Mutating a minibinder against a Sen15 domain protein

The target was a tRNA-splicing endonuclease subunit Sen15 domain-containing protein from Phaffomycetaceae.

Target sequence: MSALHQVKQNLLFYSLWTDVKEVPLKEETVLSGIPKNHLLGDDEEEGNQGGVPAPIKPEFVLPIMLGEQLTPSRLSTVFEQLHSPKRLVAGVVNDDGTVVYYIVHNGIAKPKKN

Starting minibinder: NPSVPLELDGVKFRISIYLEGSELLDEETYEKLEKKLKRAAKLVKEDGPYITDFFEVFKEILEEEQ

Predicted structure:
Amino acid sequence: MSALHQVKQNLLFYSLWTDVKEVPLKEETVLSGIPKNHLLGDDEEEGNQGGVPAPIKPEFVLPIMLGEQLTPSRLSTVFEQLHSPKRLVAGVVNDDGTVVYYIVHNGIAKPKKN
Amino acid sequence: NPSVPLELDGVKFRISIYLEGSELLDEETYEKLEKKLKRAAKLVKEDGPYITDFFEVFKEILEEEQ
Repeated sequence: MSALHQVKQNLLFYSLWTDVKEVPLKEETVLSGIPKNHLLGDDEEEGNQGGVPAPIKPEFVLPIMLGEQLTPSRLSTVFEQLHSPKRLVAGVVNDDGTVVYYIVHNGIAKPKKN
Repeated sequence: NPSVPLELDGVKFRISIYLEGSELLDEETYEKLEKKLKRAAKLVKEDGPYITDFFEVFKEILEEEQ
């Protein structure tokens, strides 16, 4: 079973994301979906403007098999094809089929806090 | 979220621990995870250019306490 399918199943049935879709890119396919809860990050409080919680935004998920050779150039190309979002979720599939998630931010600067 | 900057082959990015909702890590756990992320990032810079090496190294570092 491919990393794409394992991550898609994990998002749907364990992480309980909604609206999970395959997003074909030039040389690979990634996922998009709506997380169950807001993803925590340095400036994730933007969703509380005016005291009203904002809807949870769609996120992209890059499925990765642990042990494959993901180059920095390939990662940059993925970001470019997705129109340079500020971040994406990396879904890393272990040997036993478990999926571990990370947030990968485009660029090394932390978002400003104010 | 504990995070670490990573620059490989001139490409800059930052990797954060995936957390959802409003659960906060206590300060001790936050600092321990951040140090482990930094250790993994340092080791990957010394050994190779693959981002997946970071994930493998970080997994190994987490398993050392098990």

Nothing was measured experimentally; all structures and binding effects are computational predictions.

The first mutant put arginine in place of Glu56, which rested against the target's Leu66 from the binder's second helix. It was predicted to outperform the starting design and became the parent sequence. Arg56 only grazed Leu66, so the contacts did not explain the gain.

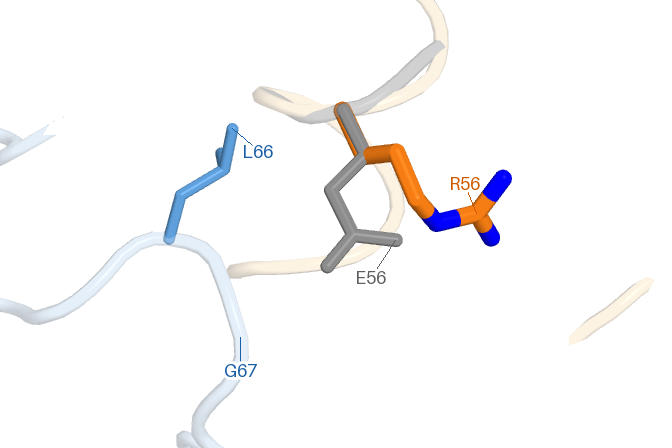
Arginine in place of Glu56 near the target's Leu66 and Gly67, with the old side chain gray, the new one orange and target residues blue. Each close-up shows one of several predicted models, with close polar atoms joined by dashes; the text follows the consensus of the predictions, so the two can differ.

Next came alanine in place of Leu8, phenylalanine in place of Arg14 and serine in place of Tyr50. On the target, Leu8 had touched Pro72, Arg14 had met His105 and Pro111, and Tyr50 had covered Gln69 through Thr71. Of the two sequences, the parent was by far the better predicted binder. The mutant could not be placed reliably on the target. Shrinking Leu8 and Tyr50 may have removed useful packing, but no single mutation could be blamed.

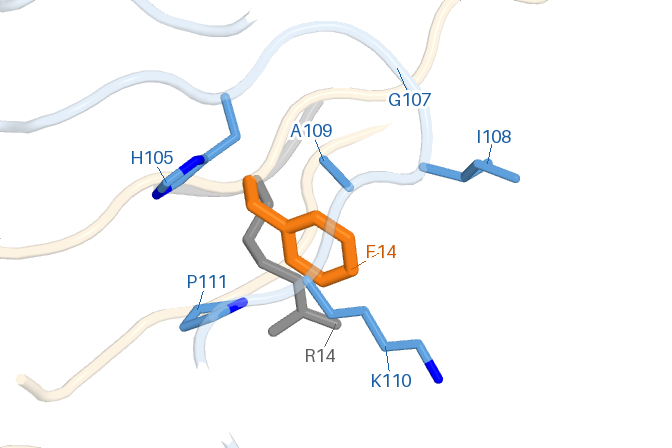
Phenylalanine in place of Arg14, with the target's His105 and Gly107 through Pro111.

Isoleucine was tried in place of Phe55, a helix residue lying against the target's Val92 and Tyr102. Owing to this mutation, the modelled complex weakened. Ile55 kept both partners and reached Leu66, but the binder's Ile51 and Lys59 lost the target's Pro72 and Asn94, respectively. The flat ring probably seated the helix better than a branched side chain did.

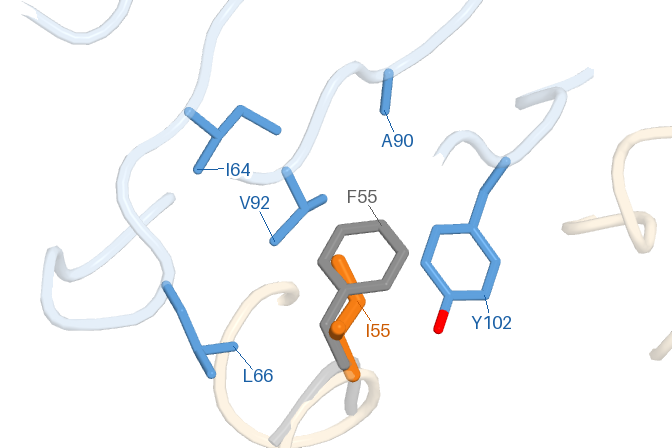
Isoleucine in place of Phe55, with the target's Leu66, Val92 and Tyr102.

Further along the helix, tyrosine went in place of Phe58, another neighbor of the target's Tyr102. This did essentially nothing to predicted binding. The ring still met Tyr102, and the added hydroxyl found no evident partner on the target.

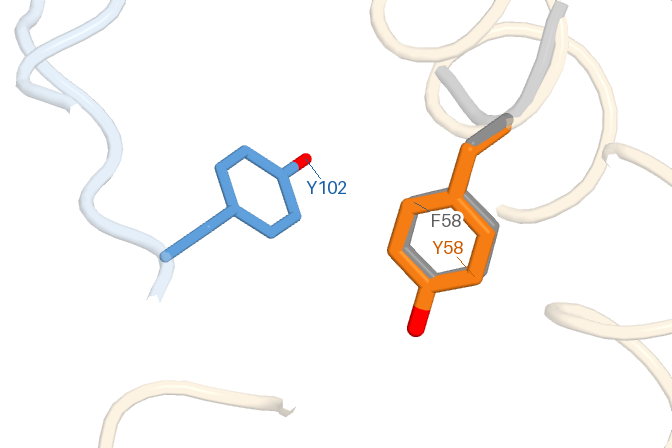
Tyrosine in place of Phe58, beside the target's Tyr102.

At the binder's N-terminus, serine went in place of Asn1, which touched the target's Leu40 and Gly41 and hydrogen-bonded to the Leu40 backbone. The binder carrying serine outperformed the parent sequence in predicted binding and replaced it. Ser1 merely brushed those residues, suggesting that the hydrogen bond was dispensable and a smaller side chain fitted more easily.

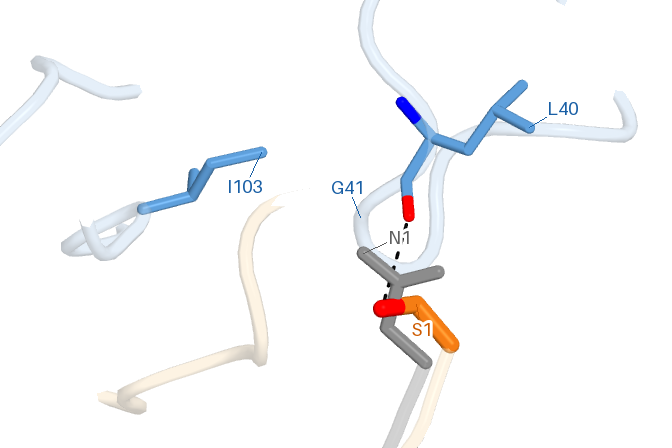
Serine in place of Asn1, near the target's Leu40 and Gly41.

Another mutant combined tryptophan in place of Val11, phenylalanine in place of Ser22 and tyrosine in place of Glu23. Val11, on the second strand, had contacted the target's Pro72, while the two loop residues hardly reached its Leu40. The better predicted binder was the parent sequence. Trp11 spread across the target's Pro72, Ser73, Ile108, Lys110 and Pro111, Phe22 met its Gly41, and Tyr23 found no lasting partner. The binder's Lys12 switched its backbone bond from the target's Gly107 to Ala109, hinting that added bulk had displaced the strand.

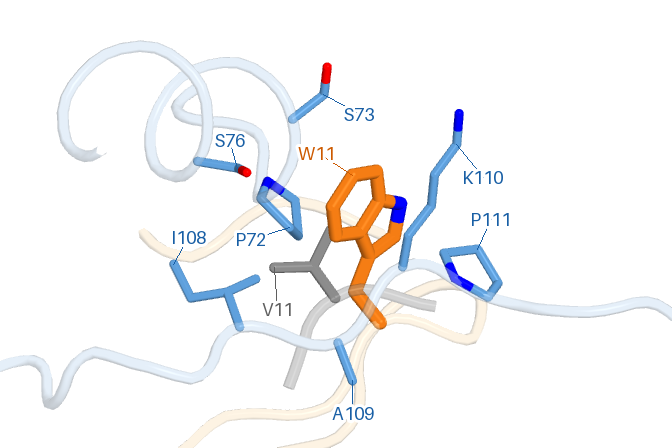
Tryptophan in place of Val11, with the target's Pro72, Ser73 and Ile108 through Pro111.

Then came glutamine in place of Tyr18, alanine in place of Glu20 and tyrosine in place of Lys59. Tyr18 had hydrogen-bonded to the target's Trp17 and nestled among its Leu39, Val89, Tyr101 and Tyr102. Glu20 had engaged the target's Asn37 and Leu39, and Lys59 its Asn94. With these mutations, the modelled complex weakened sharply. Gln18 bonded to the target's backbone but lost Trp17, Val89 and Tyr102; Ala20 lost steady contact, and Tyr59 stayed on Asn94. Removing a ring from largely hydrophobic surroundings was a plausible cause, though untested alone.

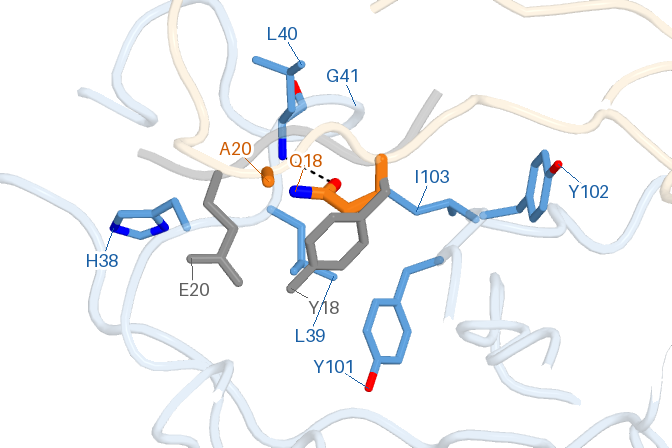
Glutamine in place of Tyr18 and alanine in place of Glu20, with the target's His38 through Gly41 and Tyr101 through Ile103.

Tryptophan was tried in place of Phe13, a strand residue resting on the target's Leu75 and Val104. Predicted binding was essentially unchanged. Trp13 additionally reached the target's Ser76 and Phe79, so the site apparently had room for a larger ring without rewarding it.

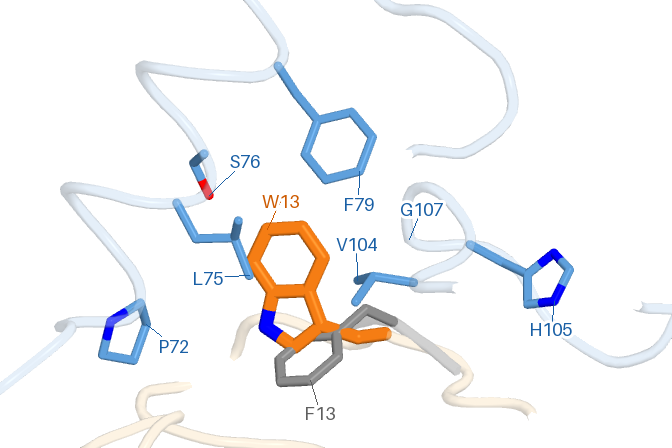
Tryptophan in place of Phe13, among the target's Leu75, Ser76, Phe79 and Val104.

Leucine went in place of Ile51, which touched the target's Leu70, Pro72 and Leu75 and shared a backbone hydrogen bond with Leu70. This binder matched the parent sequence in predicted binding. Leu51 retained only the Leu70 interactions, while the binder's Phe55 gained the target's Ala90, perhaps in compensation.

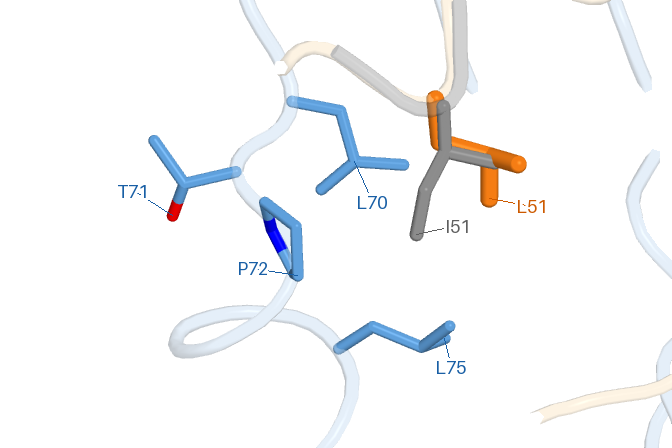
Leucine in place of Ile51, with the target's Leu70, Pro72 and Leu75.

Methionine was tried in place of Arg14, which lay against the target's His105 and paired with its backbone. Neither sequence was clearly the better predicted binder. Met14 preserved both interactions while nearby contacts shuffled, suggesting that a long, flexible side chain sufficed without the positive charge.

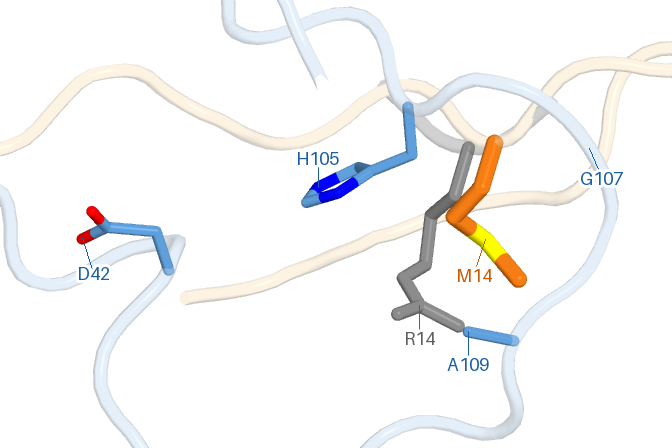
Methionine in place of Arg14, near the target's His105, Gly107 and Ala109.

Glutamate went in place of Gly21, a loop residue bonded backbone to backbone with the target's His38. The modelled complex stayed about as strong as before. Glu21 kept the bond and leaned on His38, so glycine's flexibility seemed unnecessary.

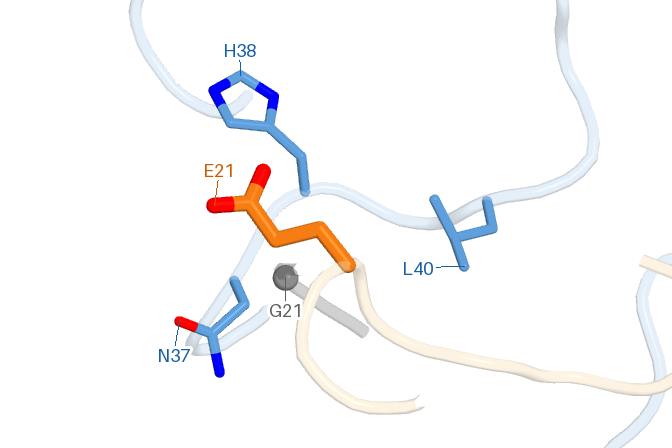
Glutamate in place of Gly21, with the target's Asn37, His38 and Leu40.

Threonine was then put in place of Ser1, which lightly touched the target's Leu40 and Gly41. Relative to the parent sequence, this reduced predicted binding. Thr1 restored a hydrogen bond to the Leu40 backbone, yet, like asparagine, fared worse than serine. Small size may have mattered more than that bond.

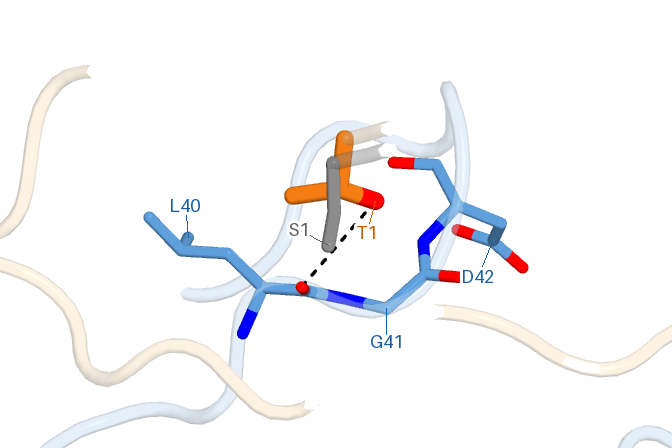
Threonine in place of Ser1, near the target's Leu40, Gly41 and Asp42.

Glutamate went in place of Asp9, in a turn touching the target's Pro72. The resulting binder was predicted to match the parent sequence. Glu9 kept the same charge and partner, and a new bond from the binder's Arg14 to the target's Ala109 backbone brought no evident benefit.

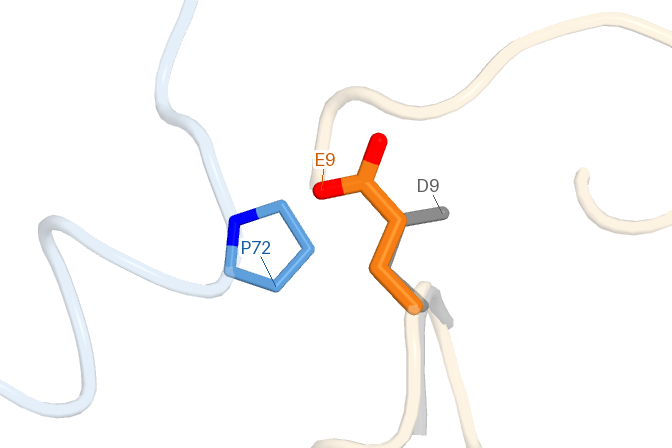
Glutamate in place of Asp9, beside the target's Pro72.

Tyrosine was tried in place of Phe13, the ring on the target's Leu75 and Val104. Of the pair, the parent sequence was predicted to bind better. Tyr13 hydrogen-bonded to the target's Pro72 backbone but left Val104, and the binder's Lys12 lost its bond to the target's Gly107. Since the larger tryptophan had been tolerated, the likely trouble was the hydroxyl drawing the ring out of position.

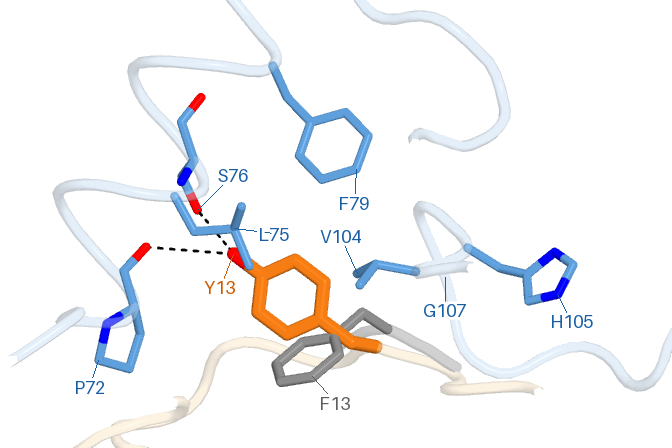
Tyrosine in place of Phe13, among the target's Pro72, Leu75 and Val104.

Another mutant carried lysine in place of Val11, glutamate in place of Leu24 and leucine in place of Ile61. Only Val11 had consistently touched the target, at Pro72. Owing to these mutations, the modelled complex strengthened, and this became the parent sequence. Lys11 reached the target's Pro72 and Ser76, and the binder's Phe13 gained those partners plus Phe79. Glu24 and Leu61 stayed off the interface. A snugger strand may have helped, but the credit could not be divided.

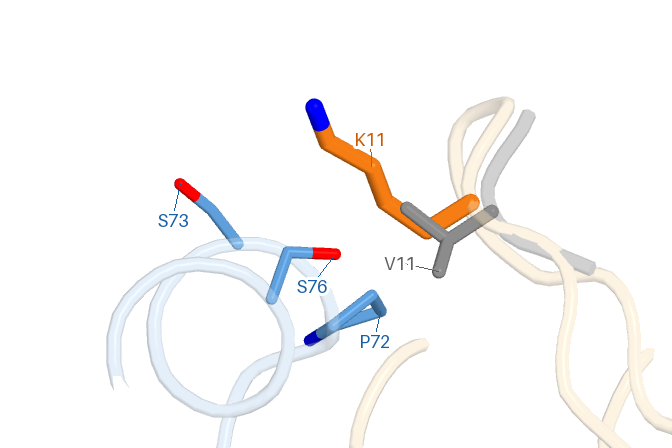
Lysine in place of Val11, with the target's Pro72, Ser73 and Ser76.

Glutamate in place of Gly21, the backbone partner of the target's His38, was tried again in this new parent. It did essentially nothing to predicted binding. Glu21 again kept the bond and touched His38, but it sat near the target's negatively charged Asp43, and the binder's Glu20 lost contacts with the target's Asn37 and Leu39. Gains and losses may have cancelled.

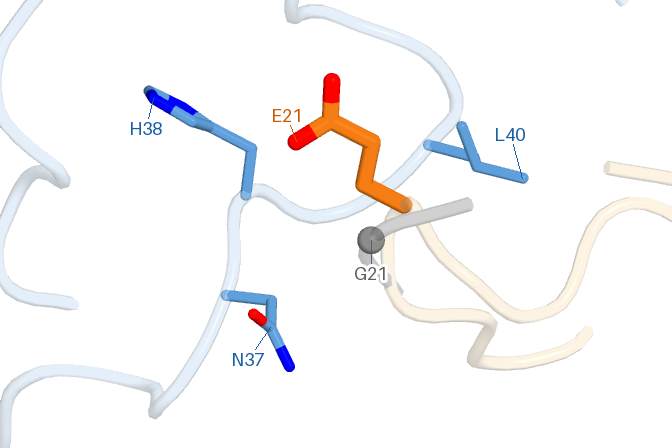
Glutamate in place of Gly21 in the new parent, with the target's Asn37, His38 and Leu40.

The best design carried Ser1, Lys11, Glu24, Arg56 and Leu61, and was predicted to bind far better than the starting sequence, with a confidently modelled interface.

Best design: SPSVPLELDGKKFRISIYLEGSEELDEETYEKLEKKLKRAAKLVKEDGPYITDFFRVFKELLEEEQ

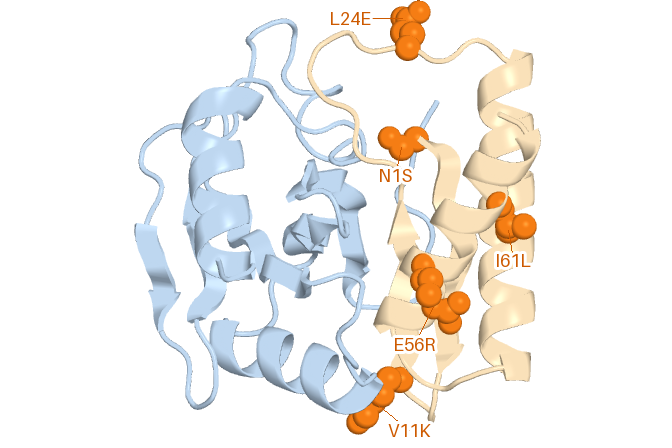
The final complex, with the target pale blue, the binder pale orange and side chains that differ from the start as orange spheres.

For this target, the predictions favor a binder whose Lys12, Arg14 and Ser16 pair through their backbones with the target's Gly107, His105 and Ile103. Around that strand they favor aromatic packing: phenylalanine or tryptophan at binder position 13 against the target's Leu75 and Val104, phenylalanine at 55 against Val92 and Tyr102, and phenylalanine or tyrosine at 58. Binder position 51 accepts isoleucine or leucine against the target's Leu70. The binder's Leu8, Tyr18, Glu20 and Tyr50 look worth keeping, though each was changed only alongside other residues.

Elsewhere on the binder, the predictions favor serine at 1, arginine at 56 and lysine at 11 together with Glu24 and Leu61, while positions 9, 14 and 21 allow some variation. They disfavor threonine at 1, tyrosine at 13, isoleucine at 55 and added aromatics at 11, 22 and 23 together. An extra hydrogen bond or a wider footprint was not, by itself, a sign of better predicted binding.